Interviewer: The target is an HTH hxlR-type domain-containing protein from Hyphomicrobiales.

Target sequence: MENQTMADGEINMHEEMRRAFALLSGKWKLEIMWLLHQRIHRFGELRKAIPGITQHMLTAQLRELEADGLVSRTIFAEVPPRVEYEITQKARGLGPTMEALTAWWNEYGKSVPVKPSTRGRKARDG

Starting binder: SLDMEAEYDGLKIKGDEVTIYAETEEEVDDAIREIEEIIRALEKRRDELRREGGDKLKEADMLQRYIERYEEIIRLLRRKKEEVRRREQ

Backbone model:
């Protein structure tokens, strides 16, 4: 392997950043994590707290969050059994990052132009 | 009787009815794993109560009824898994 690419280190860091953003790419993941940051929830409590989420969507999002180590699940052996969800220490580590992103958005986000709908361009072309 | 309403990963229980939302083999396996974890937690607590004895035996018997209910749900999920595997073949 004698050929060298000048971008090997840059490509690897770019790929790692894409992986980091992908952790949060689900439609409801940020809302779920925000609710669990506030307190522990049961499944039904989460479903009721998120307007528009279906049981299937909540199930899929929670499973992904658990597999990624961002949410943990605890079973209490009472009658009837109770299952609770909680944000993990790994997920709490995102706090400063989300604070910085929010601060940036608060300063610059309102100045981002609202772009015209691409529907207008497509209608002219078609 | 076990009069319960519960929502879990991939399924919902309402009284004697069980609704299975899991549609893929992976989703069914995840549901089975969750119910198996519940069963194990209930078994551990039941055994603790049985060792304590006395007035705790009534609570242990109630946990045993829930264990048996969840074991029935595992059998339903296993049948669902077979159905899903055949459709995916």
């Amino acid at each position: 392997m004698e050929n060298q690419t000048m971008a090997d280190g840059e490509i690897n860091m770019h790929e790692e950043m894409r992986r980091a953003f992908a952790l949060l790419s689900g439609k409801w993941k940020l809302e779920i994590m925000w609710l669990l940051h506030q307190r522990i929830h049961r499944f039904g409590e989460l479903r009721k707290a998120i307007p528009g989420i279906t049981q299937h969507m909540l199930t899929a999002q929670l499973r992904e969050l658990e597999a990624d180590g961002l949410v943990s699940r605890t079973i209490f052996a009472e009658v009837p059994p109770r299952v609770e969800y909680e944000i993990t220490q790994k997920a709490r580590g995102l706090g400063p990052t989300m604070e910085a992103l929010t601060a940036w958005w608060n300063e610059y986000g309102k100045s981002v132009p609202v772009k015209p709908s691409t529907r207008g361009r497509k209608a002219r072309d078609g | 009787s076990l009069d319960m309403e519960a929502e879990y990963d991939g399924l919902k229980i309402k009284g004697d009815e069980v609704t299975i939302y899991a549609e893929t083999e992976e989703e069914v396996d995840d549901a089975i794993r969750e119910i198996e974890e519940i069963i194990r937690a209930l078994e551990k607590r039941r055994d603790e109560l049985r060792r304590e004895g006395g007035d705790k035996l009534k609570e242990a018997d109630m946990l045993q009824r829930y264990i048996e209910r969840y074991e029935e749900i595992i059998r339903l999920l296993r049948r669902k898994k077979e159905e899903v595997r055949r459709r995916e073949q």

All structures and binding effects here are predictions, and none of these binders has been made or measured.

What does Y21Q do to the binder?

Designer: Y21 sits in a loop and rests against the target's Q55. With glutamine there, predicted binding is essentially unchanged, so the starting design remains the incumbent. Q21 only grazes Q55, which suggests that the ring's contact contributes little.

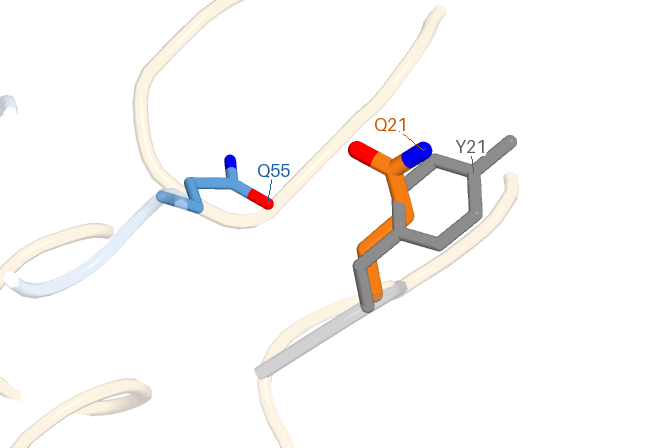
Y21Q beside target Q55, with the old binder overlaid on the new pose, the old side chain gray, the new one orange and target residues blue. Throughout, dashed lines are the polar contacts of just the one model drawn; some don't hold up in repeat predictions, and the text doesn't count them.

Interviewer: What about L11V, in the binder's second strand?

Designer: L11 just brushes the target's Q55. This candidate is more likely to bind, by the model, and becomes the incumbent. V11 makes no consistent contact with the target, so the contacts don't explain the gain. Valine's preference for strands may play a part.

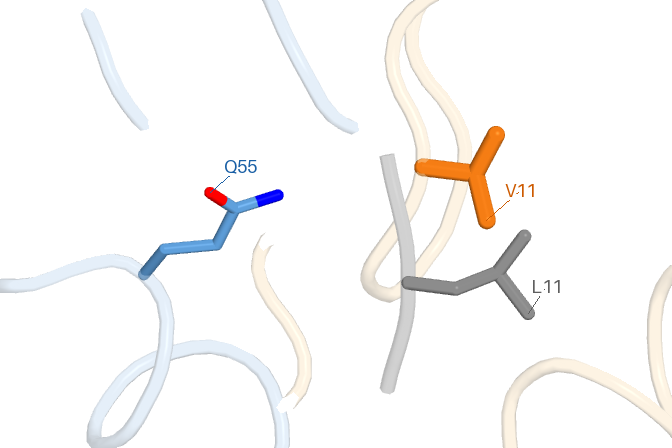
L11V, shown with target Q55.

Interviewer: And D9P, in the nearby loop?

Designer: D9 lies against the target's T59 and hydrogen-bonds to it. Predicted affinity rises, and P9 is carried forward. Proline gives up that hydrogen bond but still touches T59 and adds the target's F43. Its compact, nonpolar ring probably suits that aromatic neighbour, and it may also steady the loop.

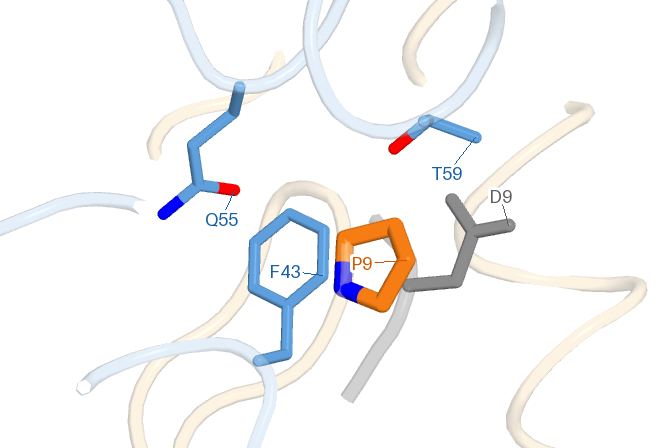
D9P with target F43, Q55 and T59.

Interviewer: How does E7Y fare?

Designer: E7, in the first strand, meets three target residues: it rests on G44, forms a salt bridge with R47 and hydrogen-bonds to Q55. Predicted binding is reduced, so E7 stays. Tyrosine keeps only the G44 contact, and losing the polar interactions is the likely cost.

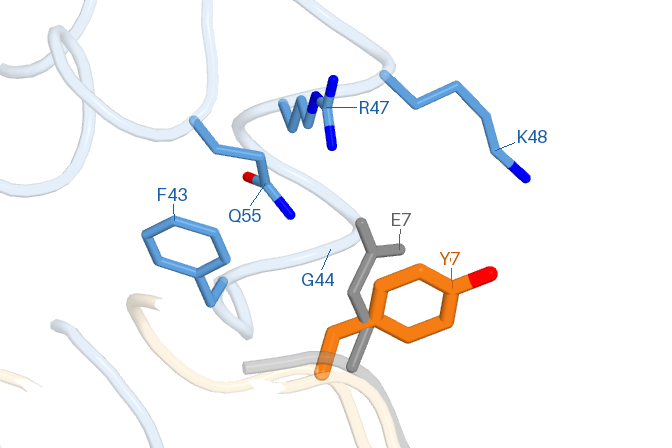
E7Y with target F43, G44, R47, K48 and Q55.

Interviewer: Back in the loop, what happens with P9W?

Designer: P9 sits against the target's F43 and T59. Predicted affinity falls with tryptophan, and the incumbent keeps proline. W9 retains both contacts and also reaches the target's L62, R63, E66 and Y85, hydrogen-bonding to Y85. A wider footprint need not help: the loop shape that proline favors may matter more.

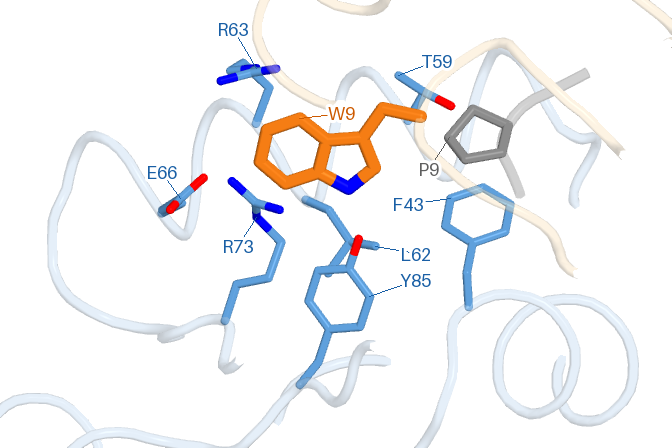
P9W among target F43, T59, L62, R63, E66 and Y85.

Interviewer: What does L42F do in the first helix?

Designer: L42 touches A77 and P81 in a target loop. Predicted binding holds about level, and the incumbent stands. F42 touches the same pair, while the binder's L63 loses contact with the target's V79. The larger ring seems to offer no net advantage.

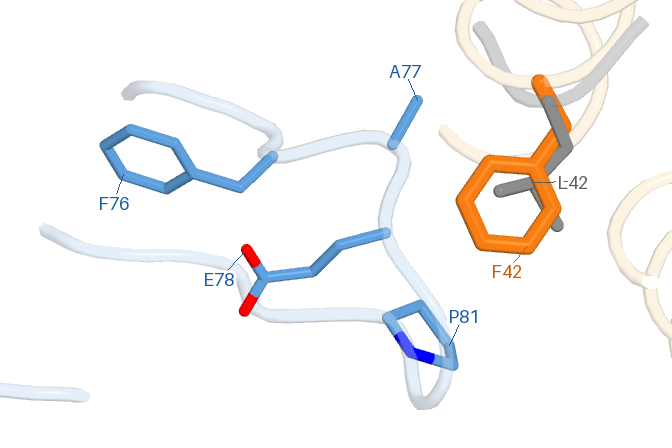
L42F beside target F76, A77, E78 and P81.

Interviewer: And the pair E27S+R45Y, in that same helix?

Designer: E27 leans on the target's H56, and R45 on its A77. By the model, this candidate is less likely to bind, so neither replacement is kept. Y45 still meets A77, but the short S27 hardly reaches H56. That weakened contact could be responsible, though this candidate can't separate the two effects.

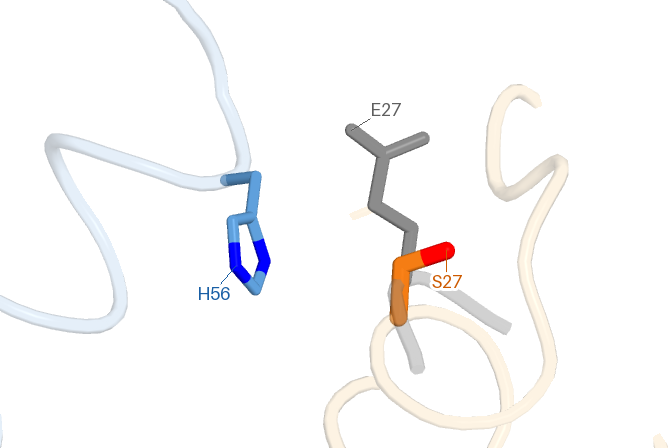
E27S beside target H56.

Interviewer: What comes of E7L+R33E?

Designer: E7 has its contacts with the target's G44, R47 and Q55, while R33, in the first helix, lies near another positive charge, the target's R63. Predicted binding is reduced, and the pair is set aside. L7 only skims G44, and E33 scarcely meets R63. Any relief from repulsion is probably outweighed by the loss of E7's polar contacts.

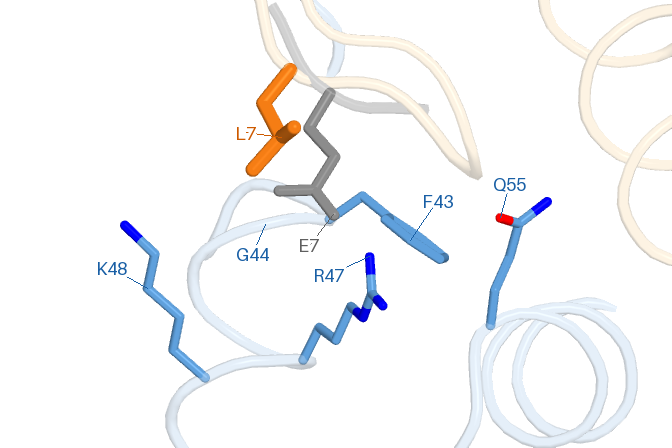
E7L with target F43, G44, R47, K48 and Q55.

Interviewer: How about R45H on its own?

Designer: R45 rests on the target's A77. Predicted affinity is about the same with histidine, so arginine stays. H45 keeps that contact, although the binder's P9 loses touch with the target's T59. Covering a small alanine apparently doesn't require arginine's length or charge.

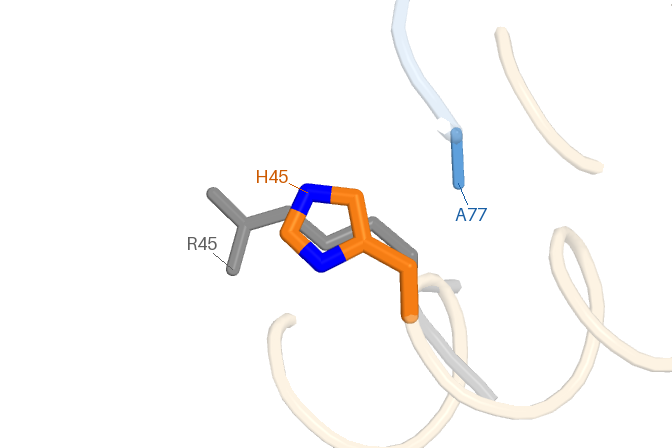
R45H beside target A77.

Interviewer: And histidine in the first strand, E7H?

Designer: That replaces the glutamate engaging the target's G44, R47 and Q55. The model makes this candidate less likely to bind, and it is dropped. H7 lies against the target's F43 instead. A mostly neutral ring presumably can't stand in for a negative charge paired with R47.

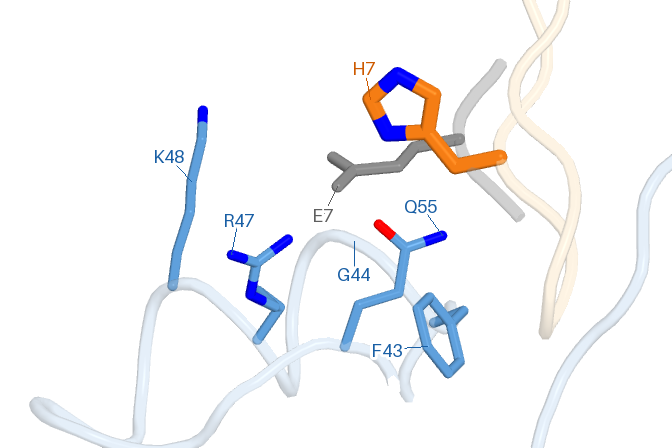
E7H with target F43, G44, R47, K48 and Q55.

Interviewer: What does E7K do?

Designer: The starting point is again E7, touching G44 and bonding with R47 and Q55 on the target. Predicted affinity falls, leaving the incumbent in place. K7 finds no lasting target contact, plausibly because R47 repels it. Elsewhere, binder P9 trades target T59 for Q55, binder I38 gains target P81, and binder E27 loses target H56.

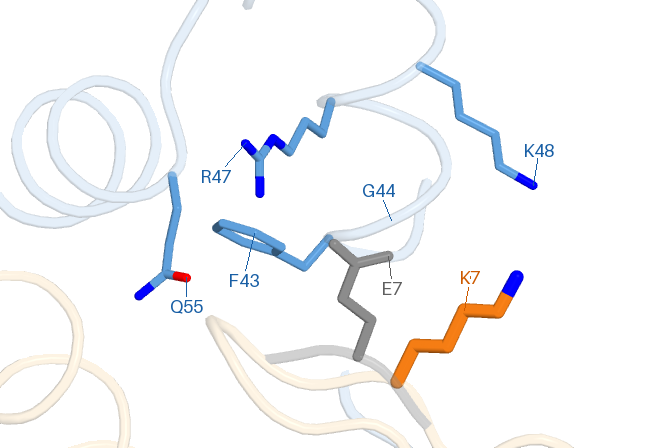
E7K with target F43, G44, R47, K48 and Q55.

Interviewer: What about L42V?

Designer: L42 sits against the target's A77 and P81. Predicted binding is improved, and this candidate becomes the incumbent, carrying P9, V11 and V42. Valine touches the same two residues, so the contacts alone give no explanation. A smaller nonpolar side chain may fit this loop more comfortably than leucine or phenylalanine.

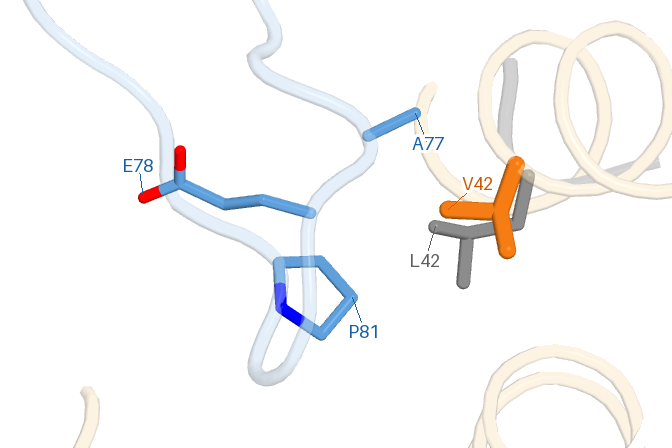
L42V beside target A77, E78 and P81.

Interviewer: How does V11L+K12S fare in the second strand?

Designer: V11 has no regular partner on the target, and K12 sits near the target's similarly charged R47. Predicted affinity rises, and both replacements enter the incumbent. The restored L11 makes a backbone hydrogen bond to the target's Q55, which S12 lightly brushes. Binder Y8 gains a backbone hydrogen bond to Q55 and contact with target V83, and binder P9 gains a backbone hydrogen bond to target R63. Binder E7, E26 and D30 lose contact with target F43, H56 and T59, respectively.

Removing the lysine's repulsion may let this stretch of backbone settle against the target. That would fit the model's earlier preference for valine over leucine when K12 is present, but no candidate isolates K12S.

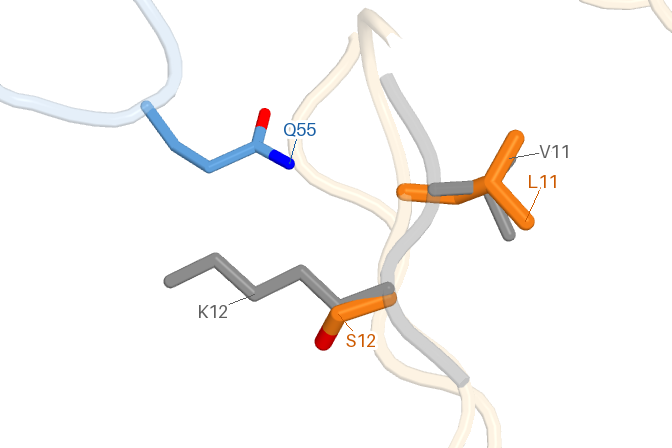
V11L+K12S beside target Q55, with the old binder overlaid on the new pose.

Interviewer: With that incumbent, what does E7T do?

Designer: E7 now rests on the target's G44 and pairs with its R47. Threonine leaves the candidate less likely to bind, by the model, so E7 remains. T7 touches target F43 and G44 but has no salt bridge. Binder P9 and G10 lose backbone hydrogen bonds, although binder E34 gains a salt bridge with target R73. Every replacement at position 7 removes the negative charge, which is the likeliest common cause.

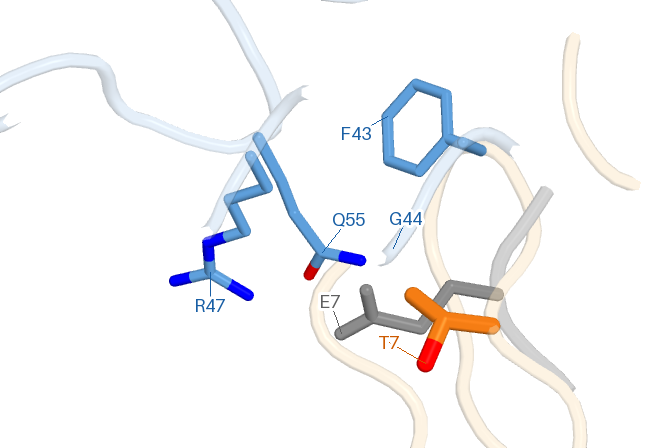
E7T with target F43, G44, R47 and Q55.

Interviewer: And E34K, in the first helix?

Designer: E34 forms a salt bridge with the target's R63, sits near its negative E66, and meets its R73 through packing and a backbone hydrogen bond. Predicted binding is effectively unchanged, and the incumbent stands. K34 keeps both R73 interactions. Binder P9 loses its bond to R63, and binder E27 its contact with target H56. Between target residues of opposite charge, lost attraction and relieved repulsion may roughly cancel.

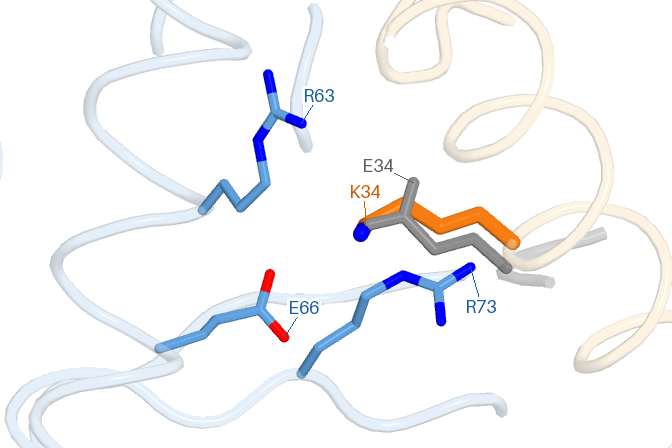
E34K among target R63, E66 and R73.

Interviewer: What happens with D30T+E37R?

Designer: On the same helix, D30 lies against the target's R63, and E37 forms a salt bridge with its R73. Predicted affinity falls, so neither is adopted. T30 hydrogen-bonds to R63, while R37 pairs with target E66 but presses against the positive R73. Binder E7 gains contacts with target F43 and Q55, yet binder P9, G10 and L11 each lose backbone hydrogen bonding. Repulsion or the disturbed loop could be the cause, and neither replacement can be singled out.

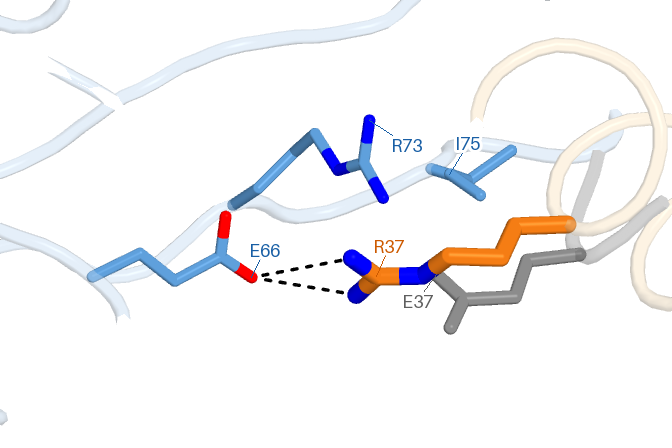
E37R with target E66, R73 and I75.

Interviewer: In the second helix, what about Y66Q?

Designer: Y66 lies against the target's P80 and P81. Predicted binding is reduced, and tyrosine stays. Q66 touches target V79 instead. Binder Y8, E26 and D30 pick up other contacts, but backbone hydrogen bonds from binder Y8, P9 and G10 are lost. Aromatic rings stack well on proline, and glutamine probably can't supply that broad, flat surface.

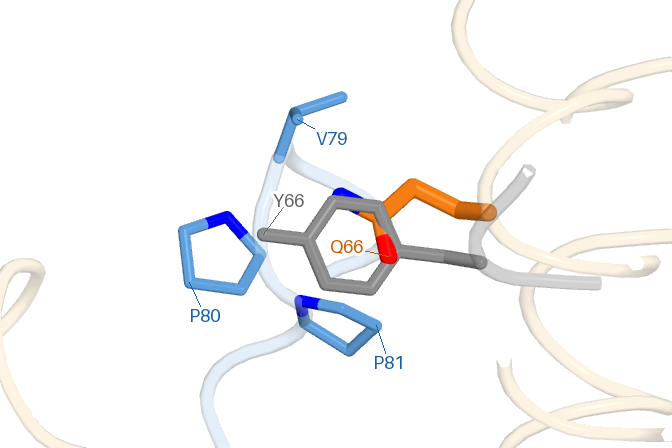
Y66Q beside target V79, P80 and P81.

Interviewer: How does L11D fare?

Designer: L11 makes a backbone hydrogen bond to the target's Q55. Predicted affinity falls sharply, and the incumbent keeps leucine. D11 hydrogen-bonds to the backbone of target F43 and G44, and the binder shifts position. Its E7 loses both G44 and the salt bridge with target R47, and its Y8 loses the bond to Q55. Unlike leucine or valine, aspartate needs polar partners, and satisfying it may pull the strands out of place.

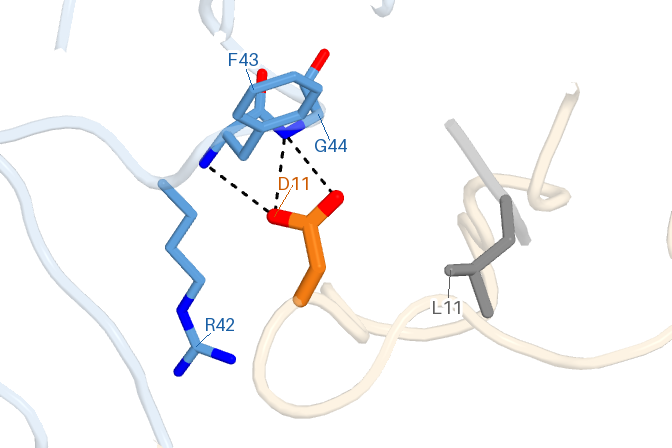
L11D with target R42, F43 and G44, with the old binder overlaid on the new pose.

Interviewer: And E23Y+R45Y?

Designer: E23, in a binder loop, only grazes the target's H56, and R45 rests on its A77. By the model, this candidate is about as likely to bind as the incumbent, which stays. Y23 settles against H56, Y45 keeps A77, and binder P9 gains target Y85. The added packing appears to bring little, unless the two replacements offset each other.

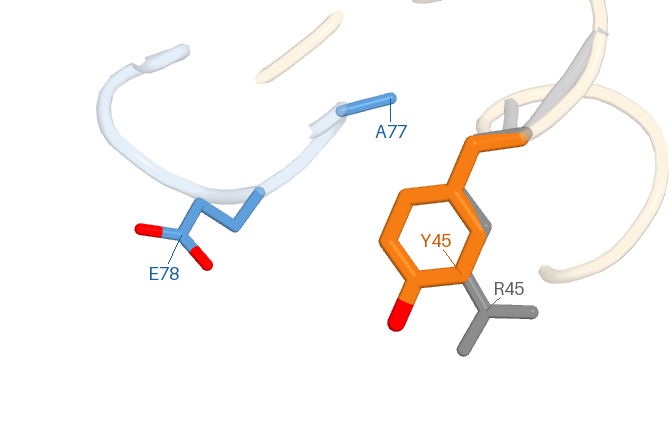
R45Y beside target A77 and E78.

Interviewer: Which design comes out best overall?

Designer: The one carrying D9P+K12S+L42V, with leucine back at position 11. The model rates it far more likely to bind than the start and is confident about its interface.

Its sequence is: SLDMEAEYPGLSIKGDEVTIYAETEEEVDDAIREIEEIIRAVEKRRDELRREGGDKLKEADMLQRYIERYEEIIRLLRRKKEEVRRREQ

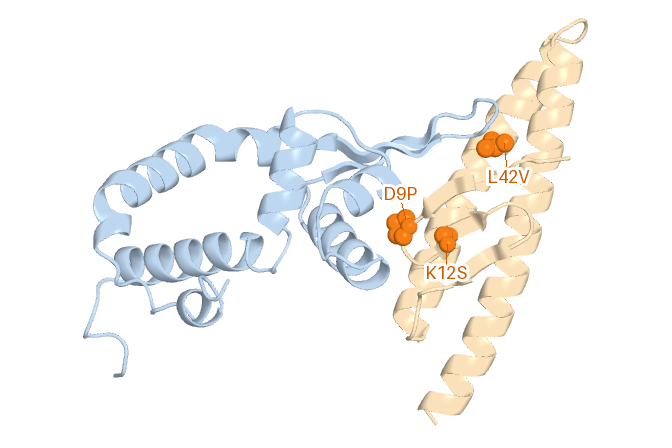
The whole final complex, with the target pale blue, the binder pale orange and side chains that differ from the start as orange spheres.

Interviewer: So what does this target want from a binder?

Designer: The predictions favor glutamate at binder position 7, paired with target R47, and proline at 9, against target F43 and T59. They favor a backbone from 8 to 11 that can hydrogen-bond to target Q55, T59 and R63. That arrangement comes with a nonpolar residue at 11 and a small, neutral serine at 12.

On the binder's helices, they favor compact valine at 42 against target A77 and P81, and an aromatic ring at 66 against target P80 and P81. Keeping binder E27 near target H56, D30 near R63 and E37 near R73 looks prudent, though that evidence comes from paired replacements. Binder I38, A41, M62, L63 and Y70 cover nonpolar target residues, but no candidate varies them. Binder positions 21, 34 and 45 appear more tolerant.

The predictions argue against removing the negative charge at 7, putting bulky tryptophan at 9, losing the ring at 66 and, most strongly, placing aspartate at 11. Extra contacts alone are no assurance of better predicted binding.